Engineer: What is the target?

Analyst: A DUF1798 domain-containing protein from Fictibacillus, possibly just one domain of it. The site is a largely helical surface, rich in glutamates, with some basic and hydrophobic side chains.

Engineer: The target sequence is: MLGWYTEGHTMNEVLLNKTELLILLLEEAREKFASRGEEAPDFFSEVKPFADKVRDTCDEWLPLAEEFANRTRANYIHGSQISAAAENLQSLSISALQPDMRERRFKDLASSVEYVLHQLRDGLKQDQTK

The starting antibody Fv, numbered sequentially along each chain, is: VH: QVQLQESGAELVRPGASVKLSCKASGYSTKRVNINWVKQRPGQGLEWIGNIGIGNGKTNYNQKFKDKATLTVDKSSNTAYIQLSSPTSEDSAVYYCTRRHGVGYYWGQGTTLTVSA VL: DIQLTQSPALMSASPGEKVTMTCSASSSLAAVYWYQQKPRSSPKPWIYLASNLVSGVPARFSGSGSGTSYSLTISSMEAEDAATYYCQQSRNGILTFGGGTKLELK

Analyst: Every structure and binding outcome here is computed, not measured.

Engineer: Light-chain Leu49 packs against the target's Leu24. How is predicted binding affected by tyrosine in its place?

Analyst: Very negatively. No reliable pose emerges, perhaps because the larger, polar-tipped ring fits poorly there.

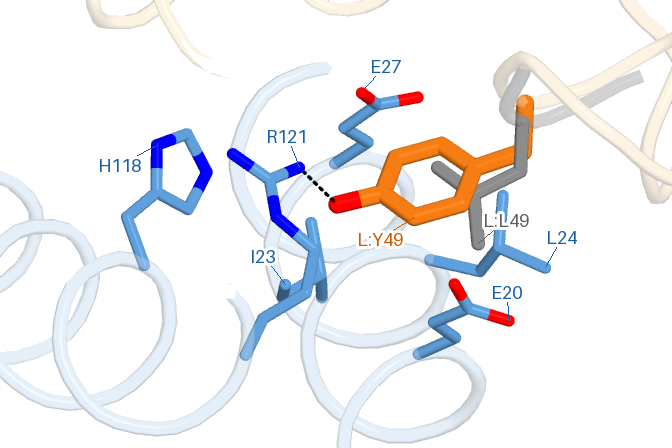
Tyrosine in place of light-chain Leu49 near target Leu24, with the old side chain gray, the new orange and target residues blue. The close-ups each come from a single predicted structure, whose polar contacts are dashed; only those that persist from model to model count as bonds in the text.

Engineer: Light-chain Ser90 grazes the target's Glu27. What does leucine there do to binding?

Analyst: It strengthens predicted binding, and this candidate becomes the template. Leucine packs on Glu27, probably covering the nonpolar stem of that glutamate. Light-chain Asn92 also gains a hydrogen bond to target Arg30.

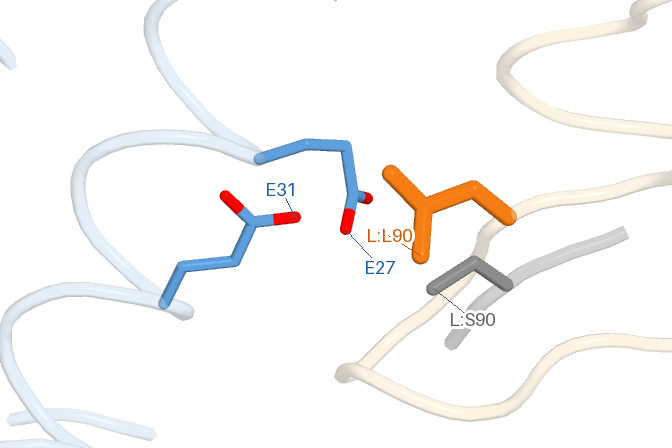
Leucine in place of light-chain Ser90, with target Glu27 and Glu31.

Engineer: Besides that bond, Asn92 hydrogen-bonds through its backbone to target Glu27. Is arginine in its place a predicted improvement?

Analyst: No, roughly equal, so the template stays. Arginine keeps the backbone bond and forms a salt bridge with target Glu114, but lies against the positive Arg30. Attraction and repulsion may cancel.

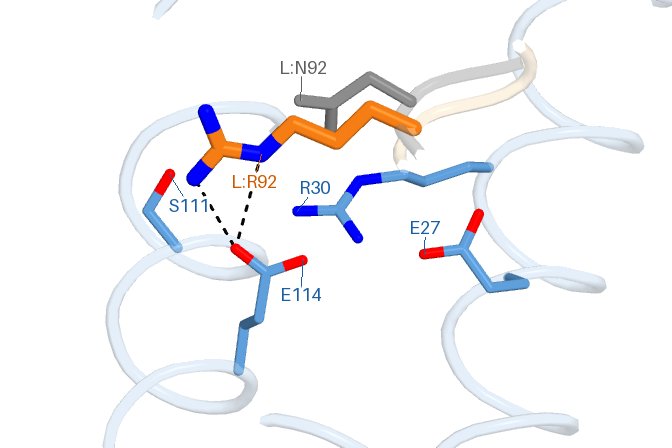
Arginine in place of light-chain Asn92, with target Glu27, Arg30 and Glu114.

Engineer: How is binding affected by phenylalanine in place of light-chain Leu90, which rests on target Glu27?

Analyst: Negatively, in the prediction. The ring still packs there, but other contacts go, including heavy-chain Arg99 against target Leu24 and light-chain Asn92's bond to Arg30. Its bulk may displace neighbors.

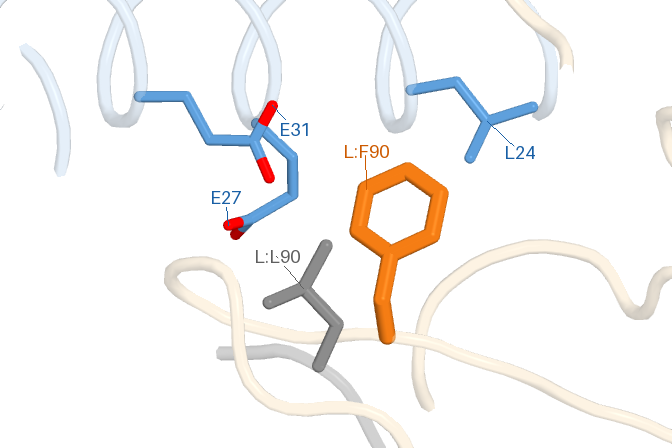
Phenylalanine in place of light-chain Leu90, with target Leu24, Glu27 and Glu31.

Engineer: What does that swap do alongside threonine in place of heavy-chain Asn55, which hydrogen-bonds to the target's backbone at Ala34 and Arg36?

Analyst: The pair weakens predicted binding. Threonine loses those bonds, and phenylalanine shifts to target Glu31. Since phenylalanine is unfavorable alone, threonine's share is unclear.

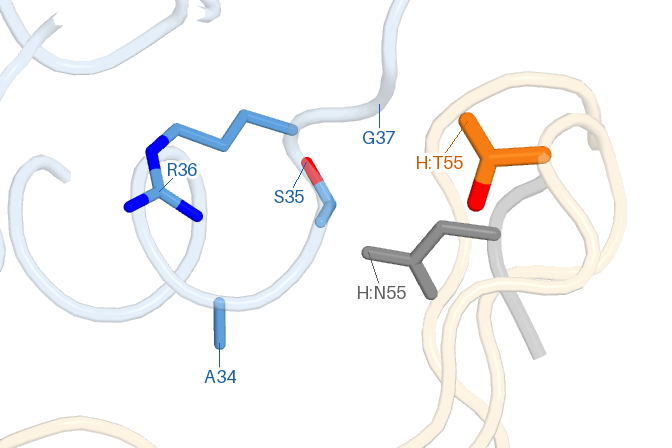
Threonine in place of heavy-chain Asn55, with target Ala34, Ser35 and Arg36.

Engineer: Light-chain Leu29 bonds through its backbone to target Arg121, and Asn92 to Glu27 and Arg30. Are tyrosines in place of both a predicted improvement?

Analyst: No, about level. Tyr29 trades its bond for packing on target Glu114 and His118. Tyr92 packs on Arg30 instead of bonding to it, and hydrogen-bonds to Glu114. Gains seem to offset losses.

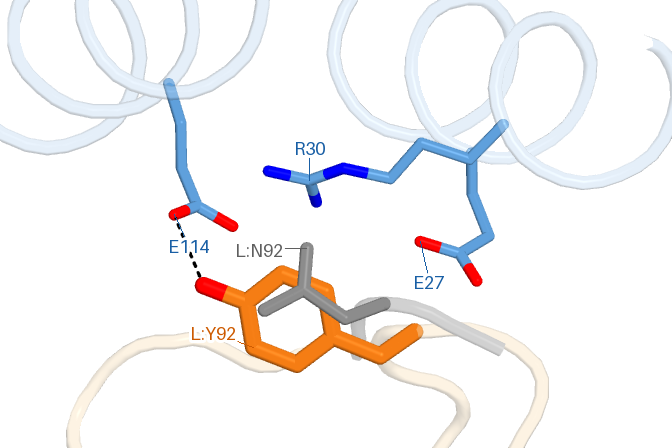
Tyrosine in place of light-chain Asn92, with target Glu27, Arg30 and Glu114.

Engineer: Next come tyrosine in place of heavy-chain Lys30, asparagine for heavy-chain Arg99, histidine for light-chain Ser28 and glutamate for light-chain Asn92. Lys30 and Ser28 only brush the target, Asn92 has its hydrogen bonds, and Arg99 salt-bridges target Glu31. How is binding affected?

Analyst: Very negatively, as modelled, with no dependable pose. Removing positive charge and adding negative plausibly suits this acidic surface badly, though no single swap can be blamed.

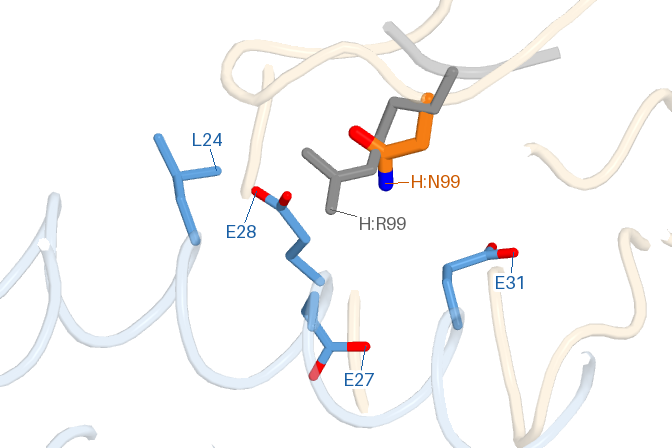
Asparagine in place of heavy-chain Arg99, with target Leu24, Glu28 and Glu31.

Engineer: Take serine in place of heavy-chain Arg31, tryptophan for heavy-chain Tyr104, tyrosine for light-chain Leu49 and asparagine for light-chain Leu90. Arg31 salt-bridges target Glu46, Tyr104 has no steady contact, and the leucines pack on Glu20, Leu24 and Glu27. What do these do?

Analyst: They greatly weaken predicted binding, leaving the pose uncertain. Tyr49 did that alone earlier, so we learn little about the others.

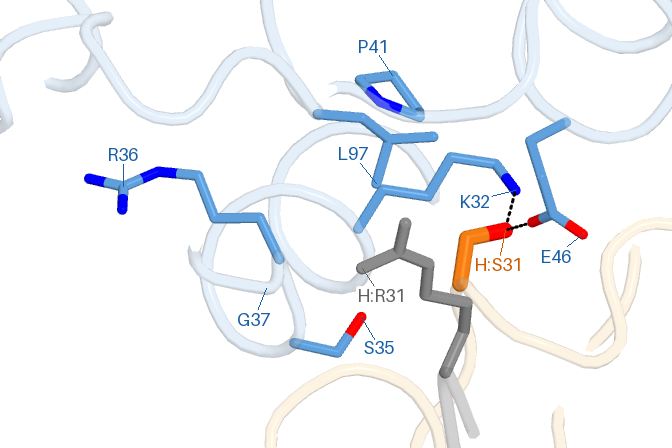
Serine in place of heavy-chain Arg31, with target Ser35, Glu46 and Leu97.

Engineer: Heavy-chain Gly52 makes no steady contact, and light-chain Ala31 grazes target Ile23. Are histidine and leucine in their respective places a predicted improvement?

Analyst: Yes, and this becomes the template. Histidine packs on target Ser35, and leucine on Ile23 and Leu24. Both probably fill empty space, though their contributions can't be separated.

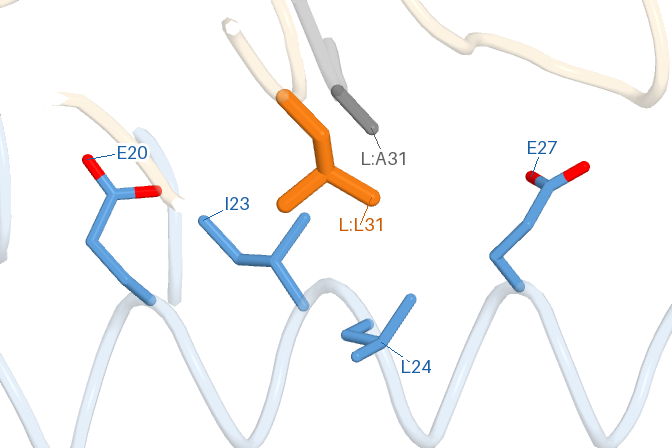
Leucine in place of light-chain Ala31, with target Ile23 and Leu24.

Engineer: Heavy-chain Arg31 and light-chain Arg91 salt-bridge target Glu46 and Glu114, respectively. How is binding affected by asparagine in place of the first and tyrosine in place of the second?

Analyst: The prediction falls sharply, with no trustworthy pose. Neither replacement is charged, so losing those bridges is a likely cause.

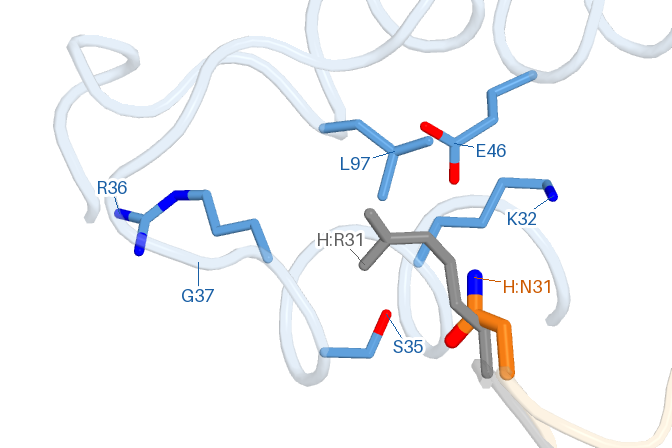
Asparagine in place of heavy-chain Arg31, laid onto the earlier design's pose, with target Ser35, Glu46 and Leu97.

Engineer: Now light-chain swaps: isoleucine in place of Leu29, glycine for Ser51, lysine for Arg91 and valine for Gly93. Leu29 and Gly93 make backbone bonds to target Arg121 and Glu27, Ser51 skims Asn17, and Arg91 pairs with Glu114. What happens to binding?

Analyst: It is predicted to weaken. Valine keeps its bond and packs on target Glu31, but isoleucine loses its bond, glycine has no steady contact, and lysine misses Glu114. Charge alone may not replace arginine's reach, though the other swaps cloud this.

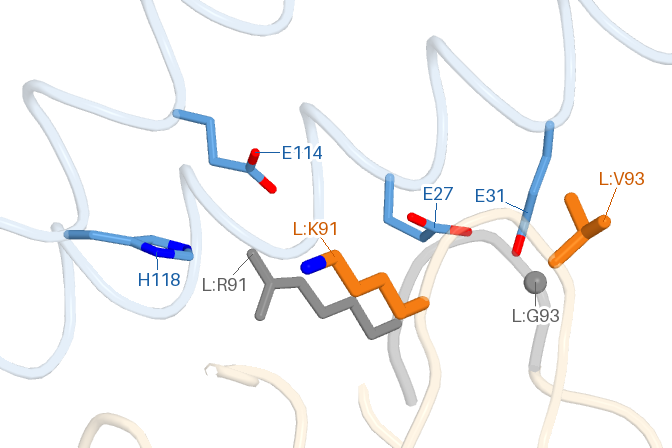
Valine in place of light-chain Gly93 and lysine in place of light-chain Arg91, with target Glu27, Glu31 and Glu114.

Engineer: Is proline in place of light-chain Gly93, with its backbone bond to target Glu27, a predicted improvement?

Analyst: No, a large step backward, without a credible pose. Proline lacks a backbone amide hydrogen and restricts the loop, either of which could break that bond.

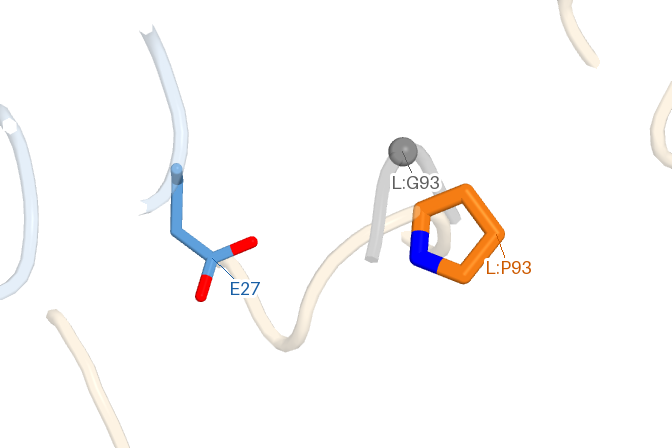
Proline in place of light-chain Gly93, with target Glu27.

Engineer: Light-chain Leu31 lies against target Ile23 and Leu24. How is predicted binding affected by phenylalanine in its place?

Analyst: Very negatively; no convincing pose remains. The space apparently accommodates leucine but not a rigid ring.

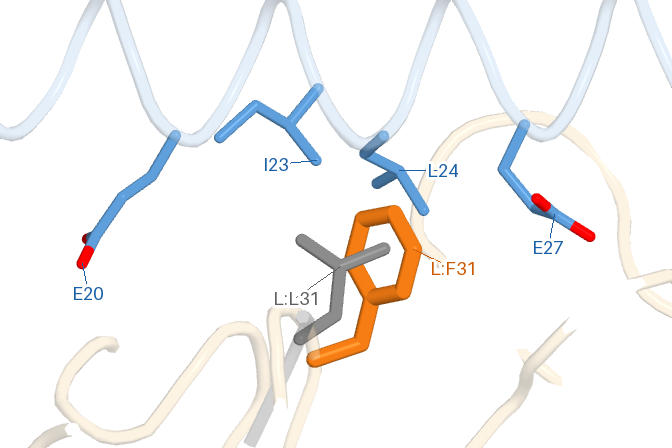
Phenylalanine in place of light-chain Leu31, with target Ile23 and Leu24.

Engineer: Light-chain Asn92 still bonds to target Glu27 and Arg30. What does tyrosine in its place do alone?

Analyst: Nothing notable; predicted binding holds steady. The backbone bond survives, and packing on Arg30 seems to compensate for the lost side-chain bond.

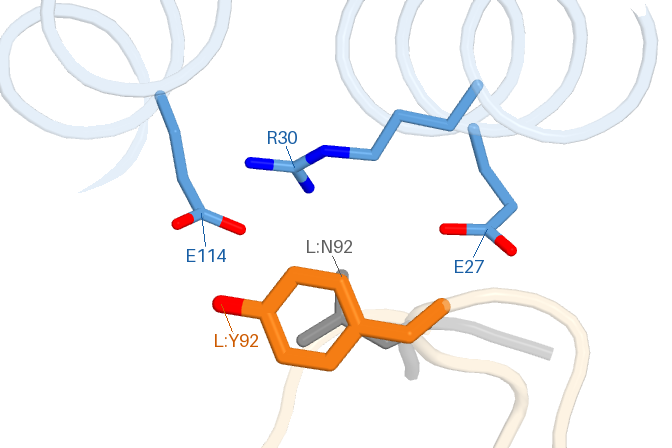
Tyrosine in place of light-chain Asn92, with target Glu27, Arg30 and Glu114.

Engineer: Heavy-chain Asn33 has only glancing contact with target Glu31. Is leucine in its place a predicted improvement?

Analyst: Yes, making it the template. Leucine packs on Glu31, heavy-chain His52 gains contact with target Ala34, and heavy-chain Asn55 regains a bond to Arg36's backbone. Again, covering a glutamate's stem seems useful.

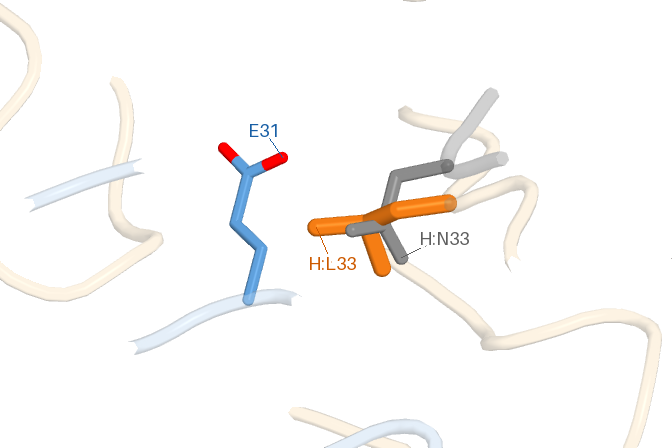
Leucine in place of heavy-chain Asn33, with target Glu31.

Engineer: Consider threonine in place of heavy-chain Lys30, asparagine for heavy-chain Lys57, glycine for light-chain Ala30 and arginine for light-chain Asn92. Lys30 has no steady contact, Lys57 brushes target Ala34, Ala30's backbone bonds to Arg121, and Asn92 bonds to Glu27 and Arg30. How is binding affected?

Analyst: Positively, by prediction, so all are kept. Asn57 hydrogen-bonds to Ala34's backbone, glycine retains the Arg121 bond, and threonine stays clear. Arg92 bridges to target Glu114, still beside Arg30. It was neutral alone earlier, so the gain may come from the others or the combination.

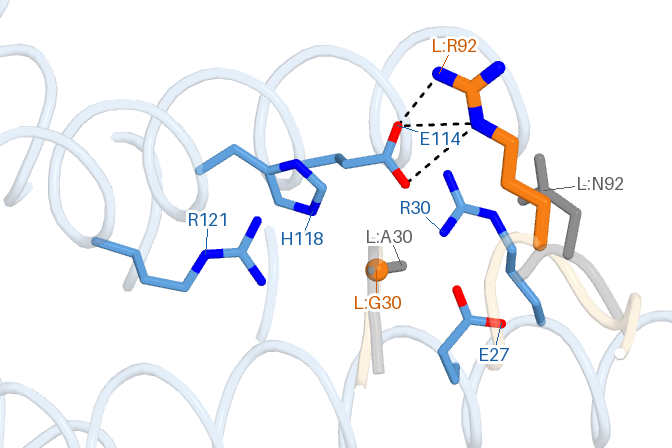
Arginine in place of light-chain Asn92 and glycine in place of light-chain Ala30, with target Arg30, Glu114 and Arg121.

Engineer: Which design is best overall?

Analyst: That last candidate, predicted to bind far better than the start: VH: QVQLQESGAELVRPGASVKLSCKASGYSTTRVLINWVKQRPGQGLEWIGNIHIGNGNTNYNQKFKDKATLTVDKSSNTAYIQLSSPTSEDSAVYYCTRRHGVGYYWGQGTTLTVSA VL: DIQLTQSPALMSASPGEKVTMTCSASSSLGLVYWYQQKPRSSPKPWIYLASNLVSGVPARFSGSGSGTSYSLTISSMEAEDAATYYCQQLRRGILTFGGGTKLELK

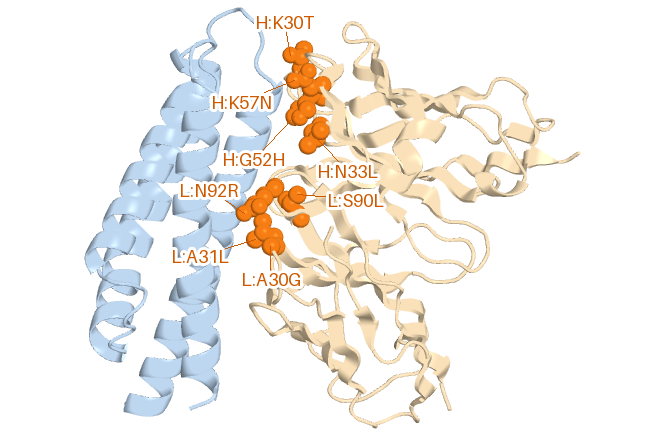
The whole final complex, target pale blue and binder pale orange, with side chains that differ from the start as orange spheres.

Engineer: What does this target want from a binder?

Analyst: The predictions favor leucine-sized packing: light-chain 31 and 49 on the target's Ile23 and Leu24 patch, light-chain 90 on Glu27, and heavy-chain 33 on Glu31. They also favor keeping arginines at heavy-chain 31, heavy-chain 99 and light-chain 91, facing Glu46, Glu28 and Glu31, and Glu114, respectively, though none was swapped alone.

Heavy-chain His52, Asn55 and Asn57 meet the target around Ala34 and Ser35, while light-chain backbone bonds hold Arg121 and Glu27. Light-chain 92 tolerates asparagine, arginine or tyrosine. The predictions disfavor stripping those salt bridges, proline at light-chain 93, and aromatic rings at light-chain 31, 49 or 90.